# Shaping a minibinder against a bacterial glyoxalase-family protein

## The starting design and its footing

The starting design is a helical minibinder of 69 residues that rests on the strands and loops of a bacterial protein from the glyoxalase/bleomycin resistance/extradiol dioxygenase family. All structures and binding effects described here are computed rather than measured, and they may be mistaken.

Target sequence, possibly a single domain: MVTSRQVNMIDFVEFPVRSLEDLAASKAFFAQVFDWPYQDWGDDYADTVHSGLASGLNADSAHRSEQPLVVVFVSDLPAARRRVLAAGGSITREIFAFPGGQRFHFREPGGNELAVWSECQAD

Starting binder sequence: MSEEFLKKYFKAFKKAAEELYKADLSGIETTEDFKKFIKENPNEFLSHVKPSHHAKKEYLKLFNEVMAQ

The predicted pose of the binder on its target:
Amino acid sequence: MVTSRQVNMIDFVEFPVRSLEDLAASKAFFAQVFDWPYQDWGDDYADTVHSGLASGLNADSAHRSEQPLVVVFVSDLPAARRRVLAAGGSITREIFAFPGGQRFHFREPGGNELAVWSECQAD
Amino acid sequence: MSEEFLKKYFKAFKKAAEELYKADLSGIETTEDFKKFIKENPNEFLSHVKPSHHAKKEYLKLFNEVMAQ
């Protein structure tokens, strides 16, 4: 099985969950139906690397998307941002840091919001 | 775990948690402060690394080693 990250490919999918109760319900559902083992990250987030494509459940009302969020890996985040704009997309969340990398969000002309991320550069 | 590894992930964690979650981590300045923070606030630490789907393995390794001490 190939598990290495690939440039310009979908790397992760994050599902929004509306409450902590719904987070518990979704974890149980996917564990029962597909045998997905979940790792908890605090009280409001869980993920699995065993769903084929890694995926998460985000109940954090301050940071979760409104729809499933597809996340694409790139090697050059500023270049990806320029290409998004040149192709007719719009930036919905400017480049920000998170532990291990940088990310921005955009909306493509068809109306879907996605995220793009790259690894953090050494300071 | 090496001090170099710990410093790398401490620096990345602090920057991101302050910027993304508006956490006040100003009193956490050394790698020893960071380990103490993790031991005393394990849920908050784990909550602040959750957007980091690609570095989670490294942060879990760090977490488990700190908690075992």
């Amino acid at each position: 099985m190939v598990t290495s990250r690939q440039v310009n490919m979908i790397d992760f999918v994050e599902f929004p969950v509306r409450s902590l109760e719904d987070l518990a319900a979704s974890k149980a559902f996917f564990a029962q139906v597909f045998d997905w083992p979940y790792q908890d990250w605090g009280d409001d987030y869980a993920d699995t690397v065993h769903s084929g494509l890694a995926s998460g459940l985000n109940a954090d009302s301050a940071h979760r998307s409104e729809q499933p969020l597809v996340v694409v890996f790139v090697s050059d985040l500023p270049a990806a941002r320029r290409r998004v704009l040149a192709a007719g997309g719009s930036i919905t969340r400017e480049i920000f840091a998170f532990p291990g990398g940088q990310r921005f969000h955009f909306r493509e002309p068809g109306g879907n919001e996605l995220a793009v991320w790259s690894e953090c550069q050494a300071d | 775990m090496s001090e170099e590894f710990l410093k790398k992930y401490f620096k990345a964690f602090k920057k991101a948690a302050e910027e993304l979650y508006k956490a006040d981590l100003s009193g956490i300045e050394t790698t020893e402060d960071f380990k103490k923070f993790i031991k005393e606030n394990p849920n908050e630490f784990l909550s602040h690394v959750k957007p980091s789907h690609h570095a989670k393995k490294e942060y879990l390794k760090l977490f488990n080693e700190v908690m075992a001490q």

Binder helix 1 lies against the target's Phe96, Phe98, Pro99 and His63, while helices 3 and 4 both meet the target's Trp41. The loop joining those two helices carries the binder's Lys50, Ser52 and His53. Each round makes replacements in the parent sequence, the best design up to that point, and is judged against it.

## Helix contacts and the Trp41 surface

Round 1 makes Y21E and L60I, which are expected to weaken binding. In the parent, binder Tyr21 packs against target His63 and binder Leu60 against target Gln39. The variant cannot be placed reliably, so either the loss of the ring or the altered branching could be responsible. The parent stays.

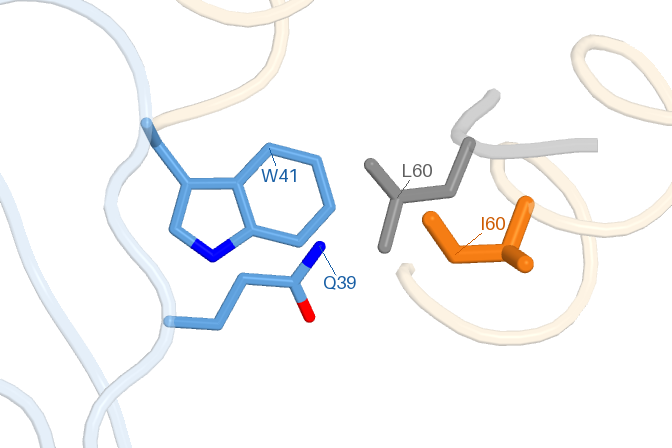
L60I beside target Gln39 and Trp41, with the old side chain gray, the new one orange and target residues blue. These views use one predicted model apiece and draw its polar contacts as dashes; the text goes by what most predictions agree on, which may be fewer bonds.

In round 2, the V49I variant's predicted affinity decreases. Binder Val49 rests on target Trp41, and isoleucine adds only one carbon, yet the variant's placement is uncertain. The fit may be too close for that addition, and valine is kept.

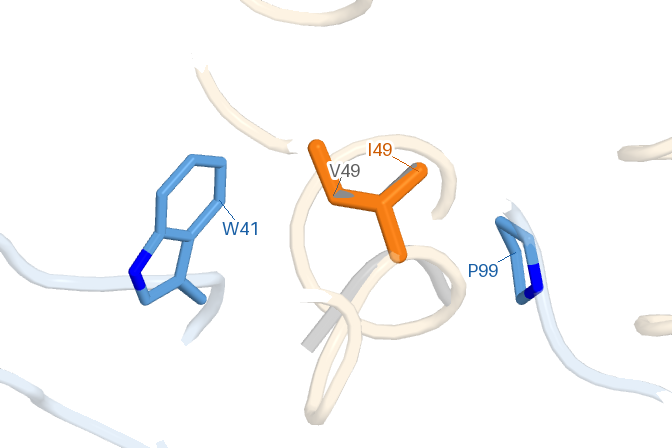
V49I with target Trp41 and Pro99.

For the binder carrying K11P in round 3, modelled association is on par with the parent. Binder Lys11 forms a salt bridge with the target's terminal Asp123, whereas proline makes no lasting contact. The bridge appears dispensable, but the replacement brings no gain and is not adopted.

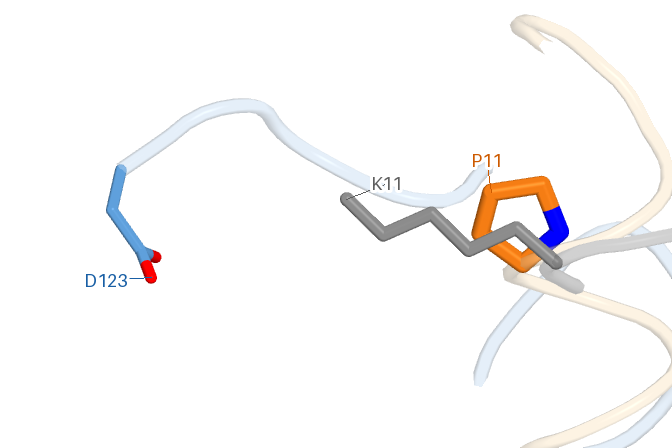
K11P with target Asp123.

If the binder undergoes K15F and K50R, as in round 4, its complex is predicted to form less readily. Binder Lys15 only grazes target Ala97, but Lys50 lies against target Trp41 and Tyr45 and pairs with Asp44 and Asp60. Arginine preserves the charge in a broader group that may fit poorly. With two replacements and no dependable structure the cause remains open, and both are dropped.

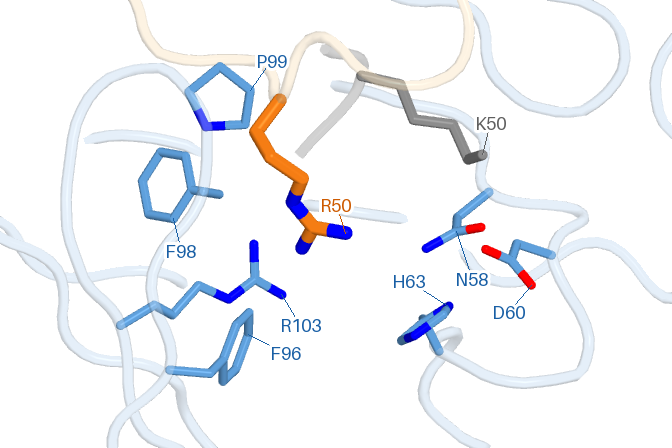
K50R with nearby target residues including Asn58, Asp60, His63 and Phe96.

## Around the target's Phe98, Pro99 and Gly100

For H48L with H54A in round 5, the prediction is better binding. Binder position 48 only brushes target Pro99, before and after. Binder Ala54 gives up the histidine's hydrogen bond to the backbone of target Gly100 but still packs against Phe98, Gly100 and Trp117. Binder Val49 gains target Pro99, while Ser52 loses its packing on Phe98. A smaller residue at 54 may let the surfaces settle together, though neither replacement is tested alone. Both enter the parent sequence.

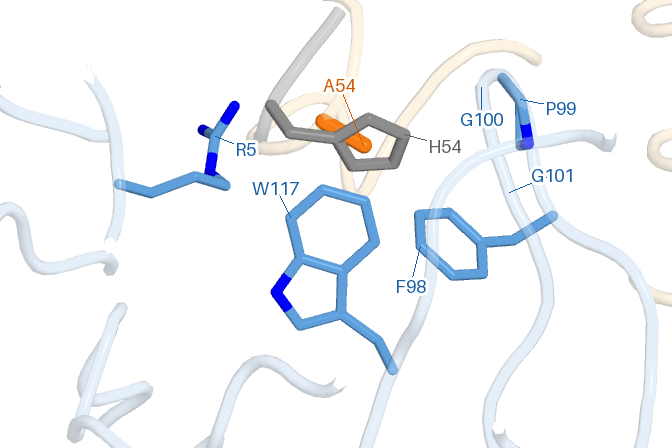
H54A among target Phe98, Pro99, Gly100 and Trp117.

The round 6 variant, A16K with L48I, seems from the model to bind far less strongly than the parent. Binder Ala16 sits against target Phe98 and Pro99, a nonpolar patch probably ill suited to a long, charged lysine, while Leu48 is peripheral. No convincing arrangement emerges to confirm this, and the pair is discarded.

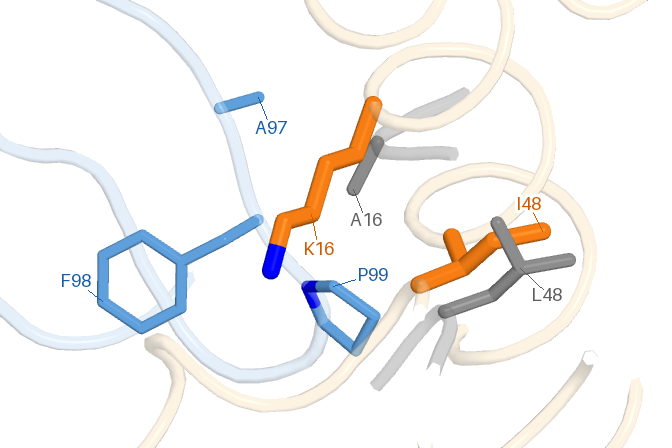
A16K and L48I near target Ala97, Phe98 and Pro99.

Round 7 makes S47L and Y59I, which are expected to weaken binding greatly. Binder Ser47 skims target Trp41 and Gly42, and binder Tyr59 packs against target Pro99. Aromatic rings pair well with proline, so losing the tyrosine is a plausible cause, although the variant's position is unresolved and Leu47 may contribute. Neither is kept.

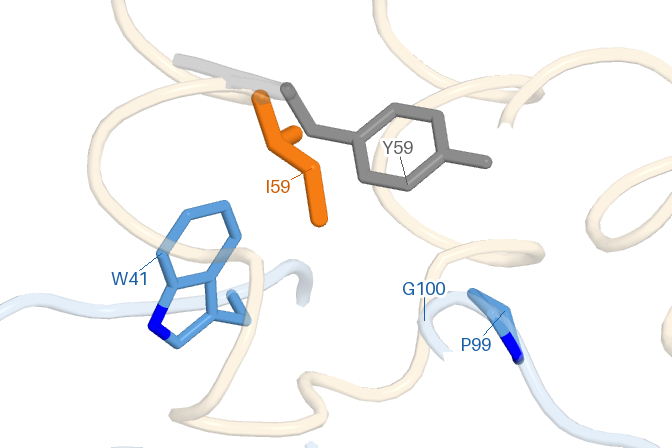
Y59I with target Trp41, Pro99 and Gly100.

In round 8, computed affinity falls with A16M and S52L. Binder Ser52 now has only a glancing contact with target Asp47, while Ala16 still meets Phe98 and Pro99. Methionine suits that patch chemically, so crowding at either position is a reasonable suspicion, but the variant has no trustworthy placement. The parent stands.

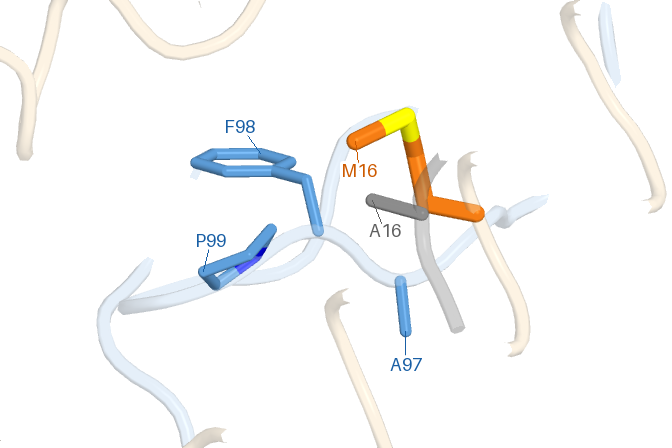
A16M with target Ala97, Phe98 and Pro99.

## The binder's loop between helices 3 and 4

For the binder carrying K50E and S52N in round 9, predicted association is strongly disfavored relative to the parent. Glutamate puts a negative charge where binder Lys50 pairs with target Asp44 and Asp60. Repulsion is the natural inference, although the complex is poorly defined and the asparagine's share is unknown. Both are rejected.

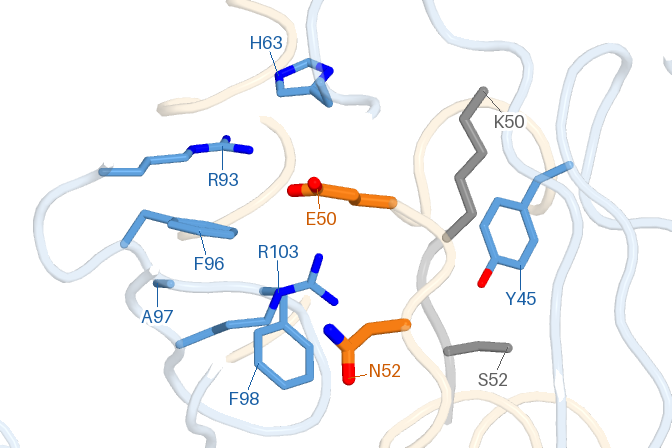
K50E and S52N with target residues including Tyr45, His63, Phe96 and Phe98.

If the binder undergoes P51Y, as in round 10, its complex is predicted to form much more readily. Binder Pro51 hardly reaches target Tyr45, Phe98 and Pro99. Tyrosine packs against target Tyr45, Asn58, His63, Phe96 and Phe98 and hydrogen-bonds to Asn58 and Asp60. Its ring and hydroxyl appear to suit an underfilled site that is both aromatic and polar. Binder Lys50 also packs against target Asp60 again, and Ser52 regains a hydrogen bond to the backbone of target Pro99, while Leu20 loses its backbone bond to His63. Tyr51 is carried forward.

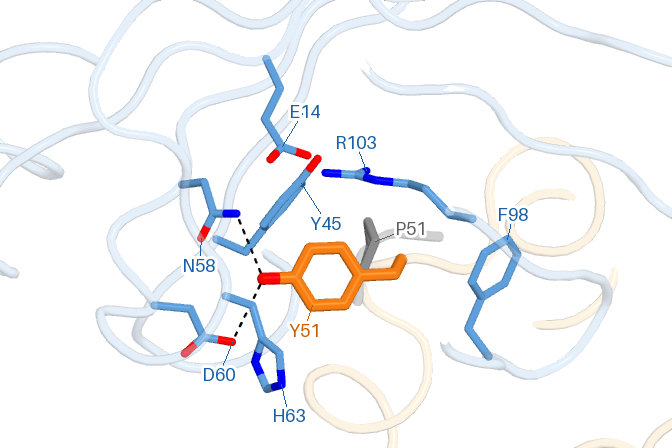
P51Y among target Tyr45, Asn58, Asp60, His63 and Phe98.

## Helix 1 and the approach to Pro99

For A12L with A16G in round 11, the model indicates better binding. Binder Ala12 scarcely meets target Pro99, whereas Leu12 packs against Gly100. Binder Gly16 gives up alanine's packing, keeping only light contact with target Ala97, Phe98 and Pro99. Binder Glu19 gains target Ala97, and Ser52 replaces Tyr51 against Phe98. Adding bulk at 12 while removing it a turn later may match the target's contour better. Both join the parent sequence.

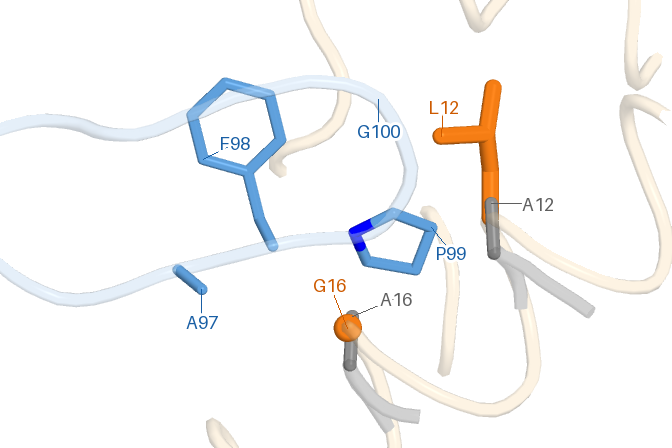
A16G and A12L along target Ala97, Phe98, Pro99 and Gly100.

In round 12, the V49Y variant appears in the model to bind far less strongly than the parent. Tyrosine meets the same target residues as valine, Trp41 and Pro99, but binder Lys50 loses its packing against Trp41. Together with V49I, this suggests a space that tolerates little beyond valine, which is retained.

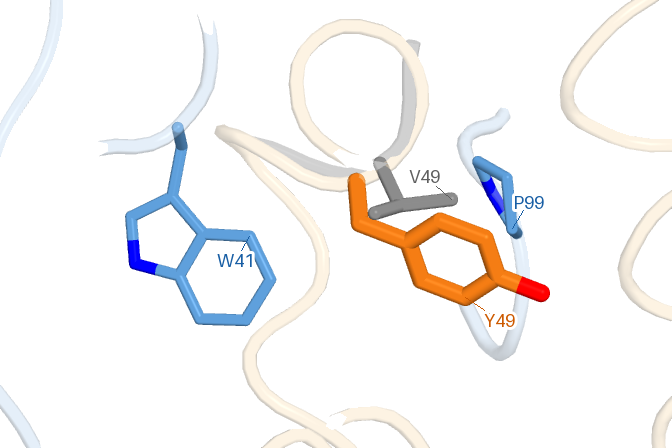
V49Y with target Trp41 and Pro99.

Round 13 makes S52A, which is expected to leave binding about unchanged. Binder Ser52 packs against target Phe98 and hydrogen-bonds to the Pro99 backbone, whereas alanine only brushes them. Binder Tyr51 recovers its contact with Phe98, perhaps in compensation. The hydroxyl seems optional, but the parent keeps serine.

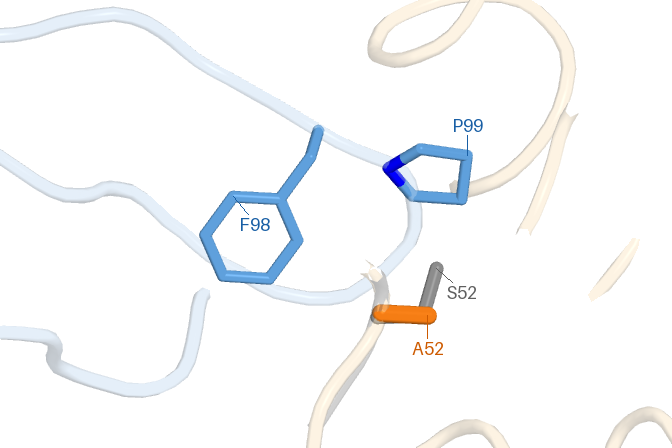
S52A with target Phe98 and Pro99.

In round 14, predicted affinity drops sharply with G16W and A17F. Both original residues touch the target only lightly. Binder Trp16 packs against target Phe96, Phe98 and Pro99 and hydrogen-bonds to the Ala97 backbone, while Phe17 finds no stable partner. The binder shifts, bringing its Phe5 and Tyr9 onto target Pro99 but pulling its Leu12, Glu19 and Leu20 off Gly100, Ala97 and Phe96, respectively. The new contacts apparently cannot make up for the displacement, and the pair is dropped.

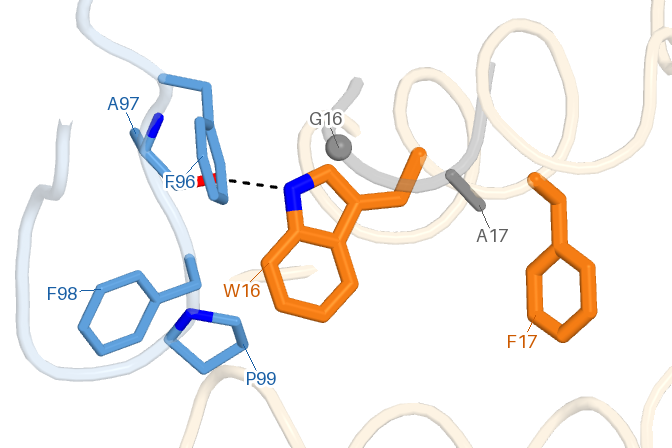
G16W and A17F near target Phe96, Ala97, Phe98 and Pro99, with the old binder laid onto the new pose.

## The His53 pocket and the flanking helices

For the binder carrying A17V and H53F in round 15, computed association matches that of the parent. Binder position 17 remains at the fringe of target Pro99. Binder His53 packs against target Phe12, Val71, Phe98 and Trp117 and hydrogen-bonds to Arg103; phenylalanine trades that bond for packing on Arg103 and Ala115. Binder Glu19 gains contacts with target Phe96 and the Ala97 backbone, while Leu12, Asn43 and Ser52 lose packing. These exchanges may cancel, and the parent is unchanged.

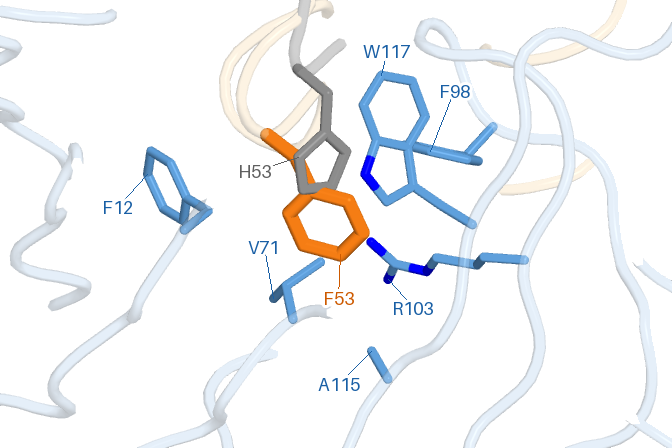
H53F among target Phe12, Val71, Phe98, Arg103, Ala115 and Trp117.

If the binder undergoes G16W alone, as in round 16, its complex is predicted to form far less readily. Tryptophan turns glycine's light contact with target Ala97, Phe98 and Pro99 into packing, but binder Glu19, Val49 and Ser52 lose their hold on Ala97, Pro99 and Phe98, respectively, despite new contacts nearby. Bulk at 16 probably props the surfaces apart, which also fits the variants containing lysine and methionine. Glycine stays.

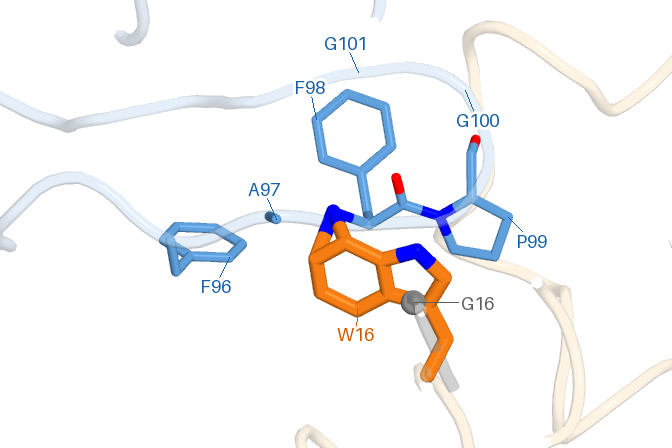
G16W against the target segment from Phe96 to Gly101.

For K15R with A55I in round 17, the prediction is much worse binding. Neither lysine nor arginine at binder position 15 engages the target steadily. Binder Ile55 packs against target Gly100, which alanine only grazed, and binder Ser52 loses target Phe98. These modest changes do not explain so large a loss, and neither replacement is kept.

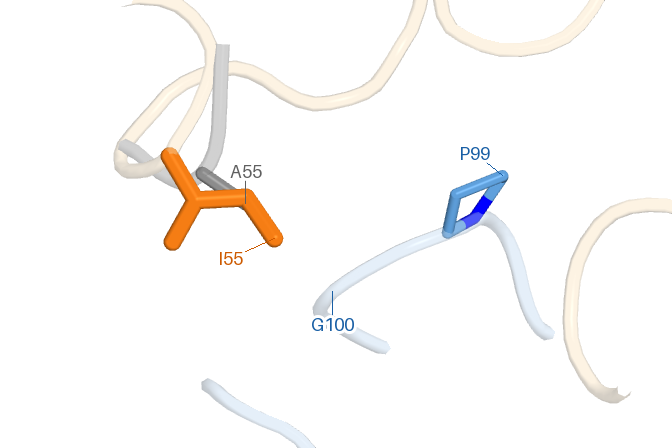
A55I with target Pro99 and Gly100.

In round 18, the L12S variant seems, by computation, to bind less strongly than the parent. Serine exchanges leucine's packing on target Gly100 for a hydrogen bond to its backbone, and binder Phe13 gains target Pro99. Nonpolar cover appears more valuable here than a bond that water could equally supply, so leucine remains.

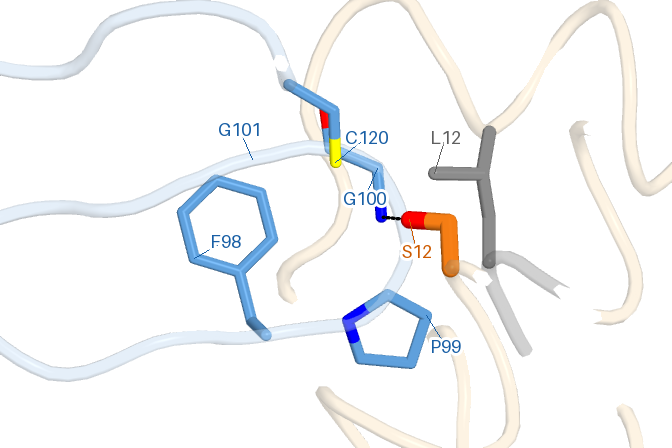
L12S near target Phe98, Pro99, Gly100 and Gly101.

Round 19 makes H53F alone, which is expected to weaken binding. Phenylalanine again packs more widely but forfeits the hydrogen bond to target Arg103. Binder Lys8 gains a salt bridge with target Glu119, while binder Leu12, Tyr21 and Asn43 lose target Gly100, His63 and Gly42, respectively. Histidine's polar ring seems the better match and is retained. Val17 may have offset the cost in round 15, though its faint contact does not show how.

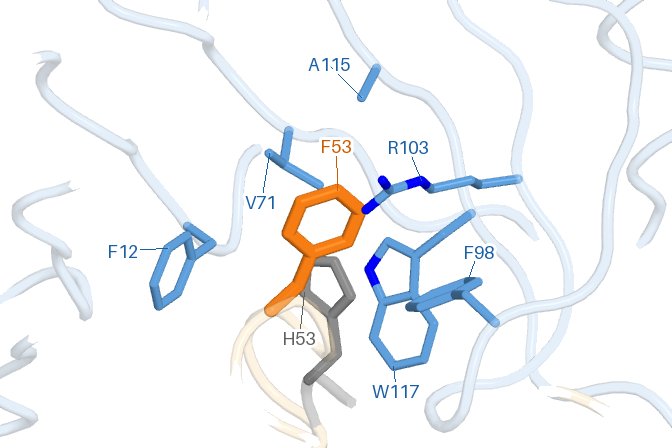
H53F with target Phe12, Val71, Phe98, Arg103, Ala115 and Trp117.

## The interface as a whole

The best design is the one from round 11, carrying A12L, A16G, H48L, P51Y and H54A. It is predicted to bind far better than the starting design, and its modelled interface is well defined.

Final binder sequence: MSEEFLKKYFKLFKKGAEELYKADLSGIETTEDFKKFIKENPNEFLSLVKYSHAAKKEYLKLFNEVMAQ

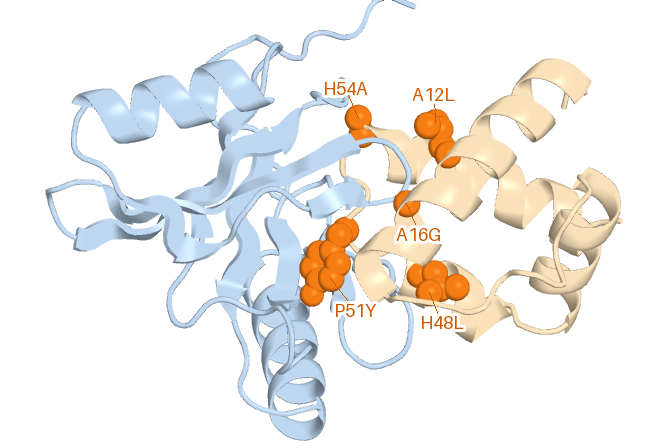
The whole final complex, with the target pale blue, the binder pale orange and side chains that differ from the start as orange spheres.

The predictions favor a binder anchored by its loop. Position 50 suits a lysine that lies on target Trp41 and Tyr45 and pairs with Asp44 and Asp60. Position 51, the source of the clearest single gain, suits a tyrosine that packs on target Tyr45 and His63 while bonding to Asn58 and Asp60. Position 53 suits a histidine that fits among the target's aromatic residues and bonds to Arg103.

Around the loop, the predictions favor glycine at binder position 16, valine at 49, serine or alanine at 52 and leucine at 12 to cover target Gly100. Ala54 and Leu48 are supported only as a pair. Binder Tyr21, Tyr59 and Leu60 are best left against target His63, Pro99 and Gln39, although none was tested alone. The changes to avoid are added bulk at 16 or 49, a small polar residue at 12, a lone phenylalanine replacement at 53 and, probably, negative charge at 50.